The target is a DUF493 domain-containing protein: MIVLNGCRQKIEMSYPCSWVYKIIGREQEELRAAVAEVVQARECLVSLANSSSGGKYLCLDVELVVVSTEDREGQYLALKGHPAVVMVL

The starting binder is a nanobody, numbered sequentially like the target: DVQLVESGGGLVQPGGSLRLSCAASGFTSSIGGMGWFRQAPGKEREFIGAISWRSGNTFYAVSVKGRFTISRDNSKNTLYLQMNSLRPEDTAVYYCAANVGRYNFDVEAFAYWGQGTLVTVSS

Modelled complex:
């Protein structure tokens, strides 16, 4: 079980809330483009996380407001499904 | 011409408060969002926070959460930064930045920048 920032469990009804997806990929520009393509008009903050600076992978933090468990999980699946995205935490 | 003009910087004692303003003008496209950054001497530029121009949603760096508040006045196209409980470590040049035509805010891709306003926190 991974503890995620903002909303901890899917039955807690603290929505809307801020949620951070950690998006893992190989190339910074490709990963940034992938996030932009997936989130499109949805408001979010994208920033480089400092966790994989020495390896083959980098991590972007994508922070946005989620309004329900379905919303949070749908956004997770959309990010995970993009070819440039290796993993979403 | 796009211009971002910061004001309100100055000298303040530790524990004090200061309010910065950033007047935005000359945009021909819709402002997507605006944010604040700072750069202390000898350090890299640090993201402080941002606000969506359309929705008013705010995002903050952990280092300032709880002490700094970002707000906007859409009628004046002006961004504000309220800084409370100031510490010597907050001494920096503070920059206003903006993006247009976007609904996501990439910290590394803000397109427009002001000239900066100096904030000094010192006894």
């Amino acid at each position: 079980m991974i503890v995620l920032n903002g909303c901890r469990q899917k039955i807690e009804m603290s929505y809307p809330c801020s949620w951070v997806y950690k998006i893992i990929g190989r190339e910074q520009e490709e990963l940034r483009a992938a996030v932009a393509e997936v989130v499109q008009a949805r408001e979010c903050l994208v920033s480089l996380a400092n966790s994989s600076s020495g390896g083959k992978y980098l991590c972007l933090d994508v922070e946005l407001v989620v309004v329900s468990t379905e919303d949070r999980e749908g956004q997770y699946l959309a990010l995970k499904g993009h070819p440039a995205v290796v993993m979403v935490l | 011409d796009v211009q971002l003009v910061e004001s309100g910087g100055g000298l303040v004692q530790p524990g004090g408060s200061l309010r910065l303003s950033c007047a935005a003008s000359g945009f021909t496209s819709s402002i997507g969002g605006m944010g604040w950054f700072r750069q202390a001497p000898g350090k890299e530029r640090e993201f402080i926070g941002a606000i969506s121009w359309r929705s008013g949603n705010t995002f903050y760096a952990v280092s300032v959460k709880g002490r700094f508040t970002i707000s906007r006045d859409n009628s004046k196209n002006t961004l504000y930064l309220q800084m409370n409980s100031l510490r010597p470590e907050d001494t920096a040049v503070y920059y206003c930045a903006a993006n247009v035509g976007r609904y996501n805010f990439d910290v590394e891709a803000f397109a427009y920048w002001g000239q900066g306003t100096l904030v000094t926190v010192s006894s």

All structures and binding outcomes here are computed predictions, with no experiment behind them.

## Phe105→Leu and Val107→Phe

In the binder's CDR3 loop, Phe105 makes backbone hydrogen bonds with target Cys44 and Val46, and Val107 with Val46. Both touch target Leu45, and Val107 also meets Ser47. Are these replacements worth pursuing?

No, predicted binding is worse. The design finds no reliable placement, perhaps because a ring at 107 crowds the paired backbones.

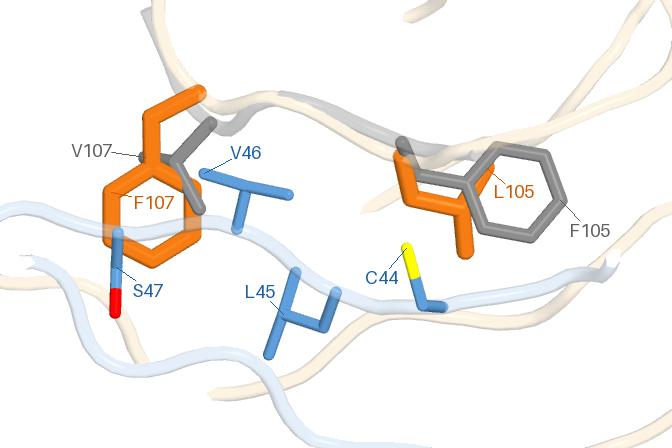
Phe105→Leu and Val107→Phe beside target Cys44 through Ser47, with old side chains gray, new ones orange and target residues blue. Throughout, dashed lines are the polar contacts of just the one model drawn; the discussion ignores those that don't recur across predictions.

## Arg54→Glu and Asp106→Leu

Binder Arg54, in CDR2, grazes target Glu43, while Asp106 forms a salt bridge with target Arg32 and touches Val46. Does predicted binding go up, go down or stay flat?

Down. The pose is uncertain, but leucine cannot keep the salt bridge, and glutamate may repel Glu43.

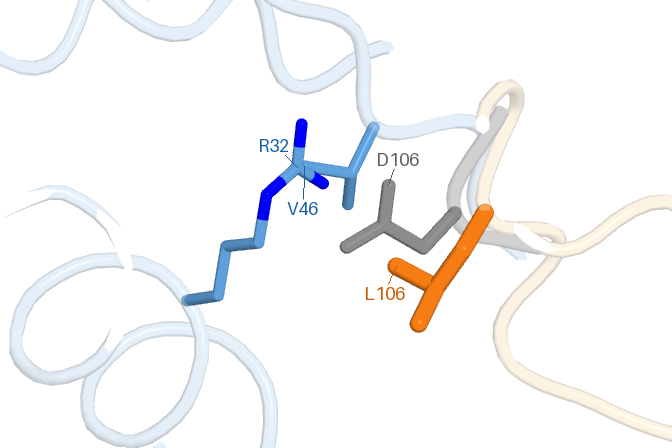
Asp106→Leu beside target Arg32 and Val46.

## Phe105→Tyr and Ala111→Pro

Binder Phe105 lies against target Leu45, whereas Ala111, later in CDR3, has no lasting target contact. Do these replacements hurt?

Yes, they weaken predicted binding. No dependable pose emerges, so contacts cannot explain why.

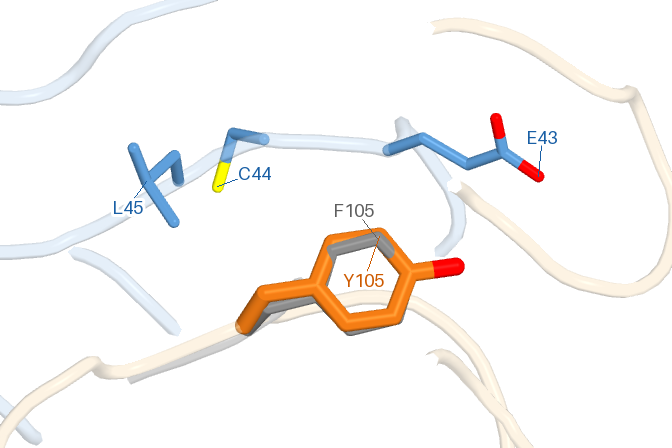
Phe105→Tyr beside target Glu43, Cys44 and Leu45.

## Phe105→Ile and Val107→Asn

Binder Phe105 and Val107 both offer nonpolar surface to target Leu45. Is this design predicted to bind more tightly or more loosely than the best design so far?

More loosely. Its placement is unresolved, though polar asparagine plausibly makes a poor neighbour for leucine.

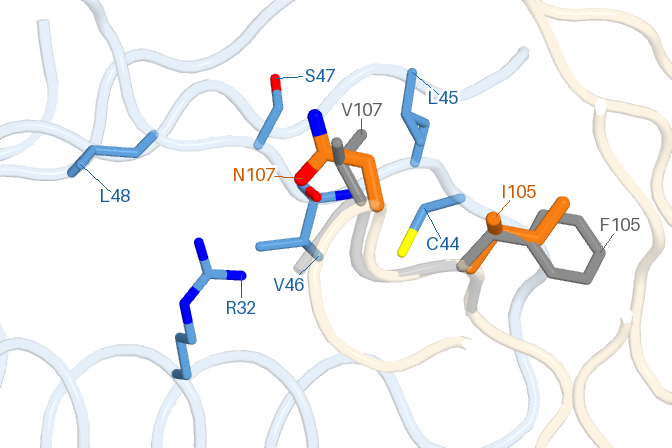
Phe105→Ile and Val107→Asn beside target Arg32 and Cys44 through Leu48.

## Phe59→His and Asp106→Phe

Binder Phe59, in CDR2, rests on target Cys44, Leu45 and Glu63, and Asp106 pairs with target Arg32. Should we expect this design to keep, gain or lose binding?

It is expected to lose binding. The model settles on no clear pose; a more polar ring at 59 or the missing charge at 106 could be responsible.

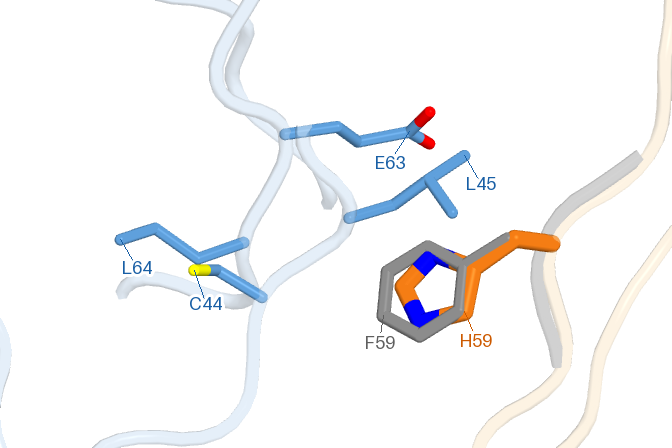
Phe59→His, laid onto the earlier design's pose, beside target Cys44, Leu45, Glu63 and Leu64.

## Phe105→Ile and Ala111→Pro

Binder Phe105 runs along the target strand from Cys44 to Val46, and Ala111 has no regular partner. Is this pair an upgrade?

Yes, a predicted upgrade, and both replacements carry forward. Ile105 keeps the backbone bonds and the Leu45 contact. Binder Glu108 gains a salt bridge with target Arg32 and touches Ser47, while binder Ser52 and Asn57 lose hydrogen bonds to target Glu43.

Only position 105 separates this from the Tyr105/Pro111 design, so isoleucine is preferred here, perhaps because its branched shape suits a strand. Proline's own contribution is unknown.

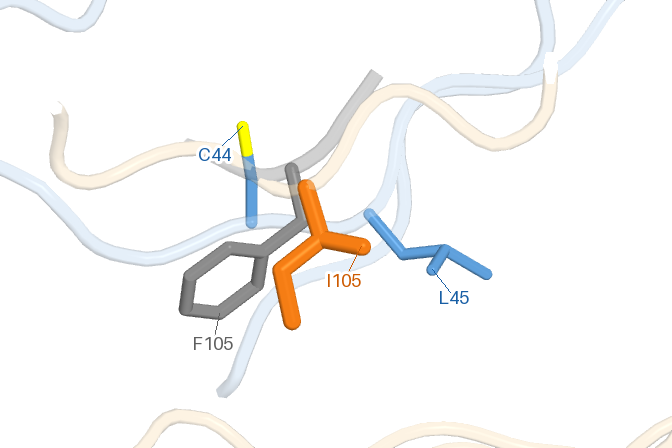
Phe105→Ile beside target Cys44 and Leu45.

## Asn104→Met and Ile105→Tyr

In CDR3, Asn104 only brushes target Cys44 and Val46, while Ile105 bonds to their backbones and touches Leu45. Is this design worth pursuing?

Not for binding, which is predicted to stay about the same, so neither replacement is kept. Met104 settles against target Val35, Ala36, Cys44 and Val46, and Tyr105 preserves isoleucine's contacts. A gain at 104 may offset a cost at 105.

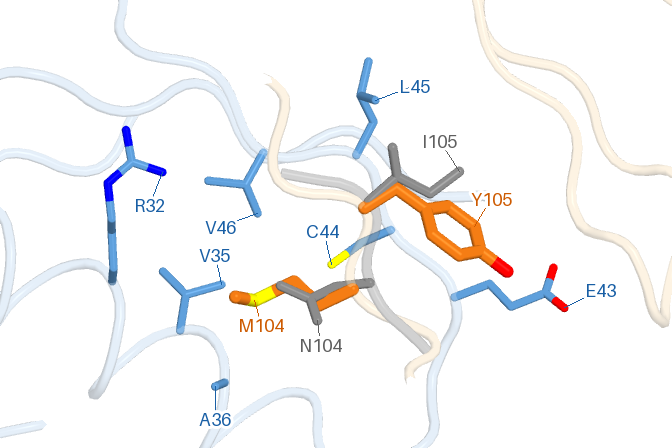
Asn104→Met and Ile105→Tyr beside target Val35, Ala36 and Glu43 through Val46.

## Val100→Thr and Asn104→Ile

Binder Val100, in CDR3, makes no consistent target contact, and Asn104 skims target Cys44 and Val46. Is predicted binding up, down or flat?

Up, and both replacements stay. Ile104 fits between Ala36 and Val39 on the target's helix and Cys44 and Val46 on its strand. Binder Ser52 and Asn57 regain their bonds to target Glu43. Filling the nonpolar gap is the likely benefit, though Thr100 may contribute.

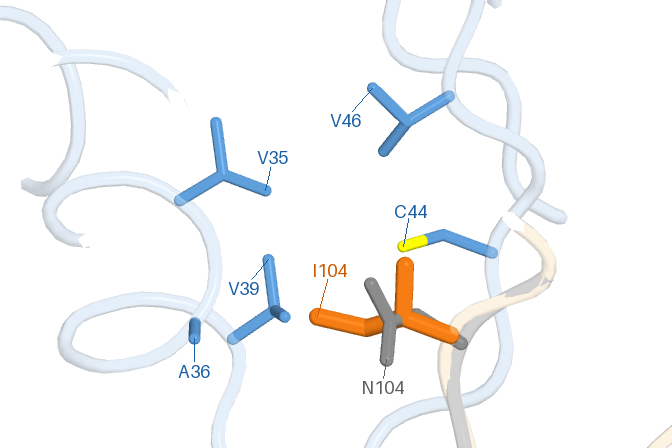
Asn104→Ile among target Val35, Ala36, Val39, Cys44 and Val46.

## Ser55→Leu and Val107→Tyr

Binder Ser55, in CDR2, hydrogen-bonds to target Glu43, and Val107 sits against target Leu45 and Ser47. Do larger side chains hurt?

Yes, predicted binding is far worse, with no trustworthy pose. Leucine lacks serine's hydroxyl, and tyrosine may be too bulky beside the strand.

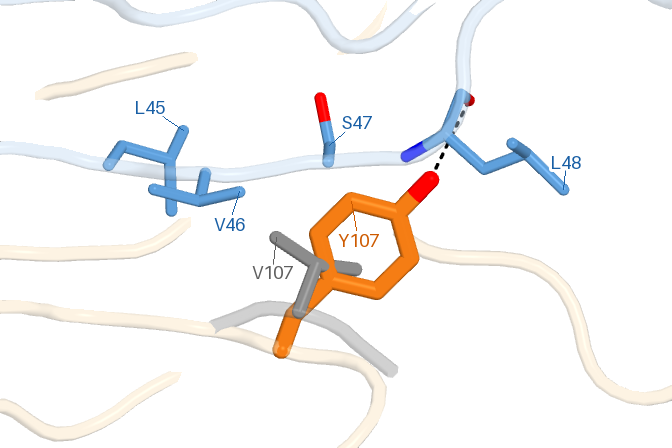
Val107→Tyr beside target Leu45 through Leu48.

## Ala109→Lys

Binder Ala109, in CDR3, has no stable hold on the target. With lysine there, is modelled binding tighter or looser than in the best design so far?

Tighter, and the replacement is kept. Lys109 forms a salt bridge with target Glu29 and lies against Arg32. This lone change earns the credit, and the attraction apparently outweighs having two positive charges close together.

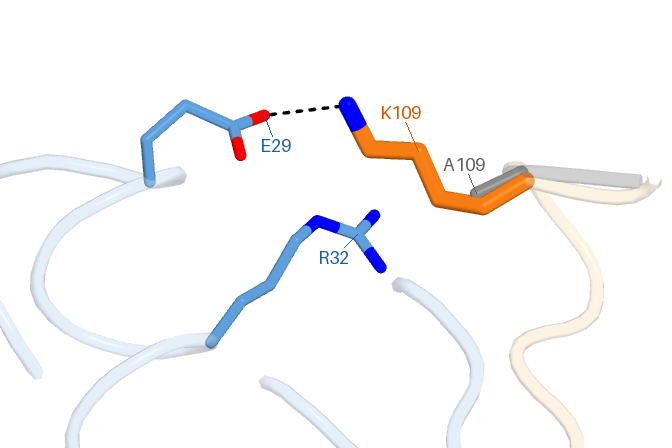
Ala109→Lys beside target Glu29 and Arg32.

## Asn57→Arg and Phe59→Arg

In CDR2, Asn57 hydrogen-bonds to target Glu43, and Phe59 covers target Cys44, Leu45 and Glu63. Will two arginines keep, gain or lose binding?

A large loss is predicted. Yet Arg57 forms a salt bridge with target Glu43, and Arg59 with target Asp61 and Glu63. Arg59 still touches Leu45, but the binder's framework residue Phe47 no longer does. Salt bridges compete with water and may not repay the lost aromatic cover.

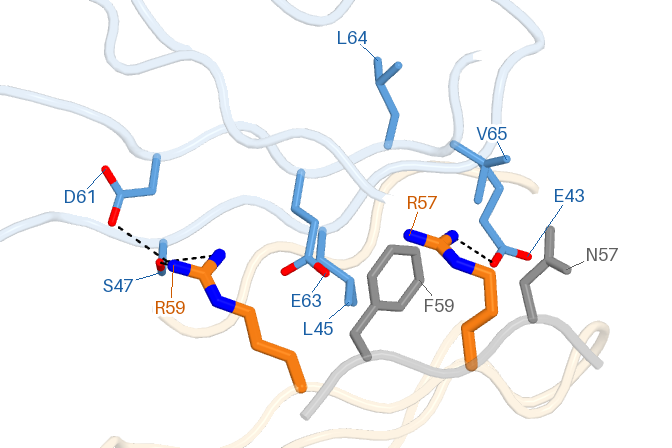
Asn57→Arg and Phe59→Arg near target Glu43, Leu45, Ser47, Asp61, Glu63 and Val65.

## Phe59→Glu and Asp106→Glu

Binder Phe59 meets target Cys44, Leu45 and Glu63, while Asp106 balances the charge of target Arg32. Are two glutamates an upgrade?

No, a large predicted downgrade, with no settled pose. Glu59 would put negative charge near target Glu63, which seems more disruptive than lengthening the acid at 106, though the effects are not separated.

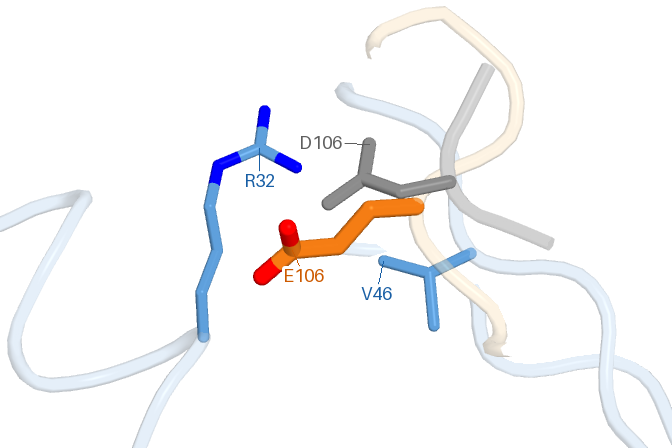
Asp106→Glu, laid onto the earlier design's pose, beside target Arg32 and Val46.

## Ile104→Phe and Ile105→Trp

Binder Ile104 sits between the target's helix and strand, and Ile105 leans on target Leu45. Are aromatic rings worth pursuing here?

No, predicted binding weakens. Phe104 reaches target Val35 instead of Val39. Trp105 keeps the backbone bonds but trades Leu45 for Glu43, and binder Glu108 loses its salt bridge. The larger rings probably disturb the fit.

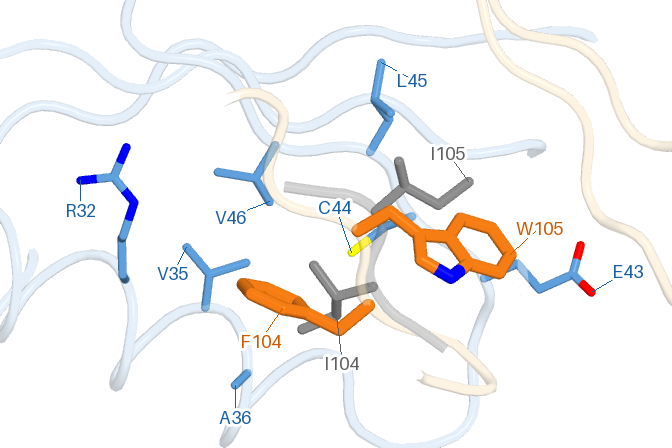
Ile104→Phe and Ile105→Trp beside target Val35, Ala36 and Glu43 through Val46.

## Thr28→Ile and Asn57→His

Binder Thr28, in CDR1, has no persistent target contact, and Asn57 bonds to target Glu43. Does predicted binding rise, fall or stay flat?

It rises, and both replacements carry forward. His57 gives up that bond and rests on target Val65, while Ile28 gains no partner. The new contact may be worth more because binder Ser52 and Ser55 already bond to Glu43, but neither replacement is tested alone.

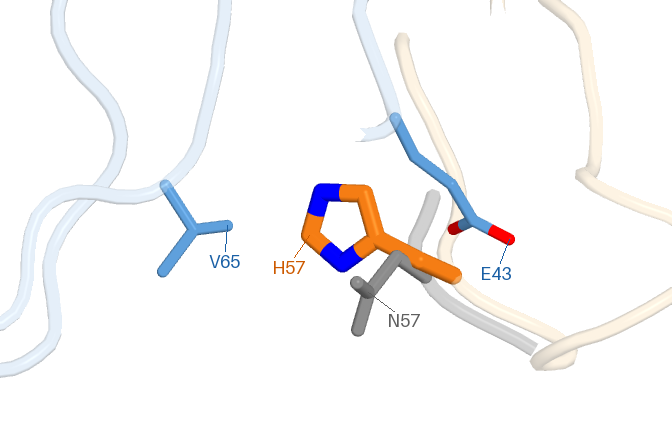
Asn57→His beside target Glu43 and Val65.

## Tyr103→Gly and Ile105→Phe

In CDR3, Tyr103 touches target Ala41 and Glu43 and bonds to the backbone of Cys44, while Ile105 contacts target Leu45. Do these replacements hurt?

Yes, modelled binding suffers. The backbone bonds survive, but those side-chain contacts disappear, suggesting that strand pairing needs support from packing. Glycine may also loosen the loop.

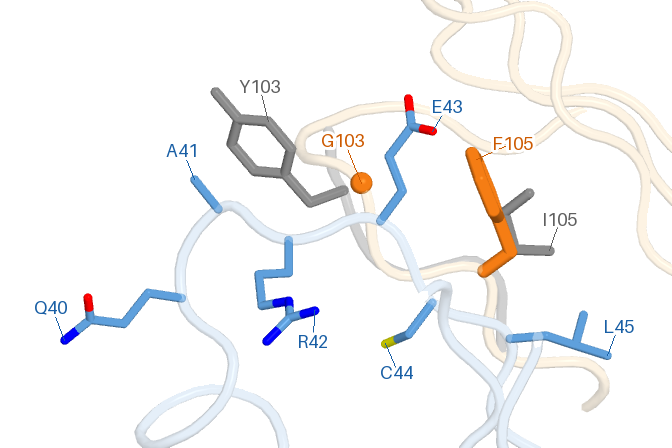
Tyr103→Gly and Ile105→Phe beside target Gln40 through Leu45.

## Ser29→Phe

Binder Ser29, in CDR1, does not regularly meet the target. Does phenylalanine make predicted binding tighter or looser?

Neither; it is about the same, and serine stays. Binder Ile104 picks up target Val35, but Phe29 finds no partner, which probably explains the lack of effect.

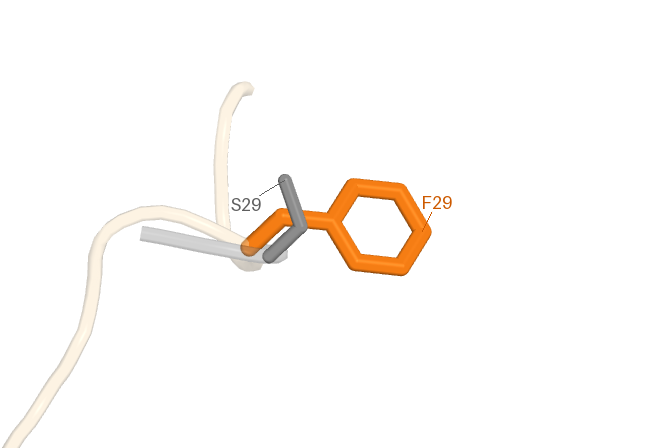
Ser29→Phe, with no target residue close enough to be drawn.

## What the predictions favor

The best design overall carries Thr28→Ile, Asn57→His, Val100→Thr, Asn104→Ile, Phe105→Ile, Ala109→Lys and Ala111→Pro. It has a confidently modelled interface and is predicted to bind far better than the start.

Its sequence is: DVQLVESGGGLVQPGGSLRLSCAASGFISSIGGMGWFRQAPGKEREFIGAISWRSGHTFYAVSVKGRFTISRDNSKNTLYLQMNSLRPEDTAVYYCAANTGRYIIDVEKFPYWGQGTLVTVSS

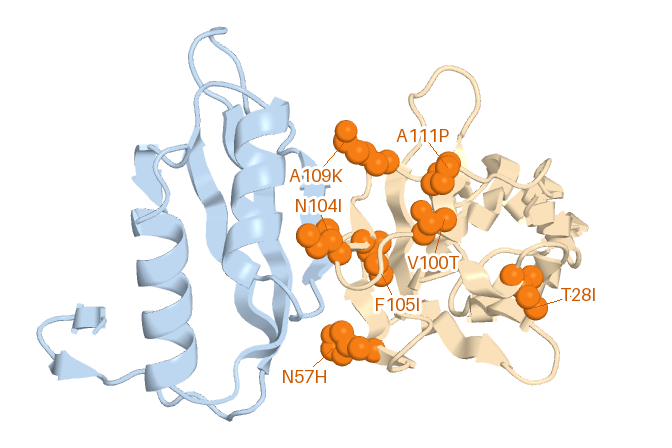
The final complex, with the target pale blue, the binder pale orange and side chains that differ from the start as orange spheres.

The predictions favor a CDR3 whose backbone at 103, 105 and 107 pairs with target Cys44 and Val46. Tyr103 adds aromatic cover, and compact, branched nonpolar side chains suit 104, between helix and strand, and 105 and 107, against target Leu45. Binder Phe47 and Phe59 cover that same leucine.

Around this core, they favor acids at binder 106 and 108 for target Arg32, lysine at 109 for Glu29, small hydrogen-bond donors at 52 and 55 for Glu43, and histidine at 57 against Val65. Binder Ile28, Thr100 and Pro111 have no demonstrated role of their own.

The changes to avoid, inferred from paired replacements, are polar or charged residues at 59, bulky or polar ones at 107, nonpolar ones at 106, large rings at 104 and 105 together, and loss of the ring at 103. In these predictions, a new salt bridge helps where it leaves the nonpolar core intact.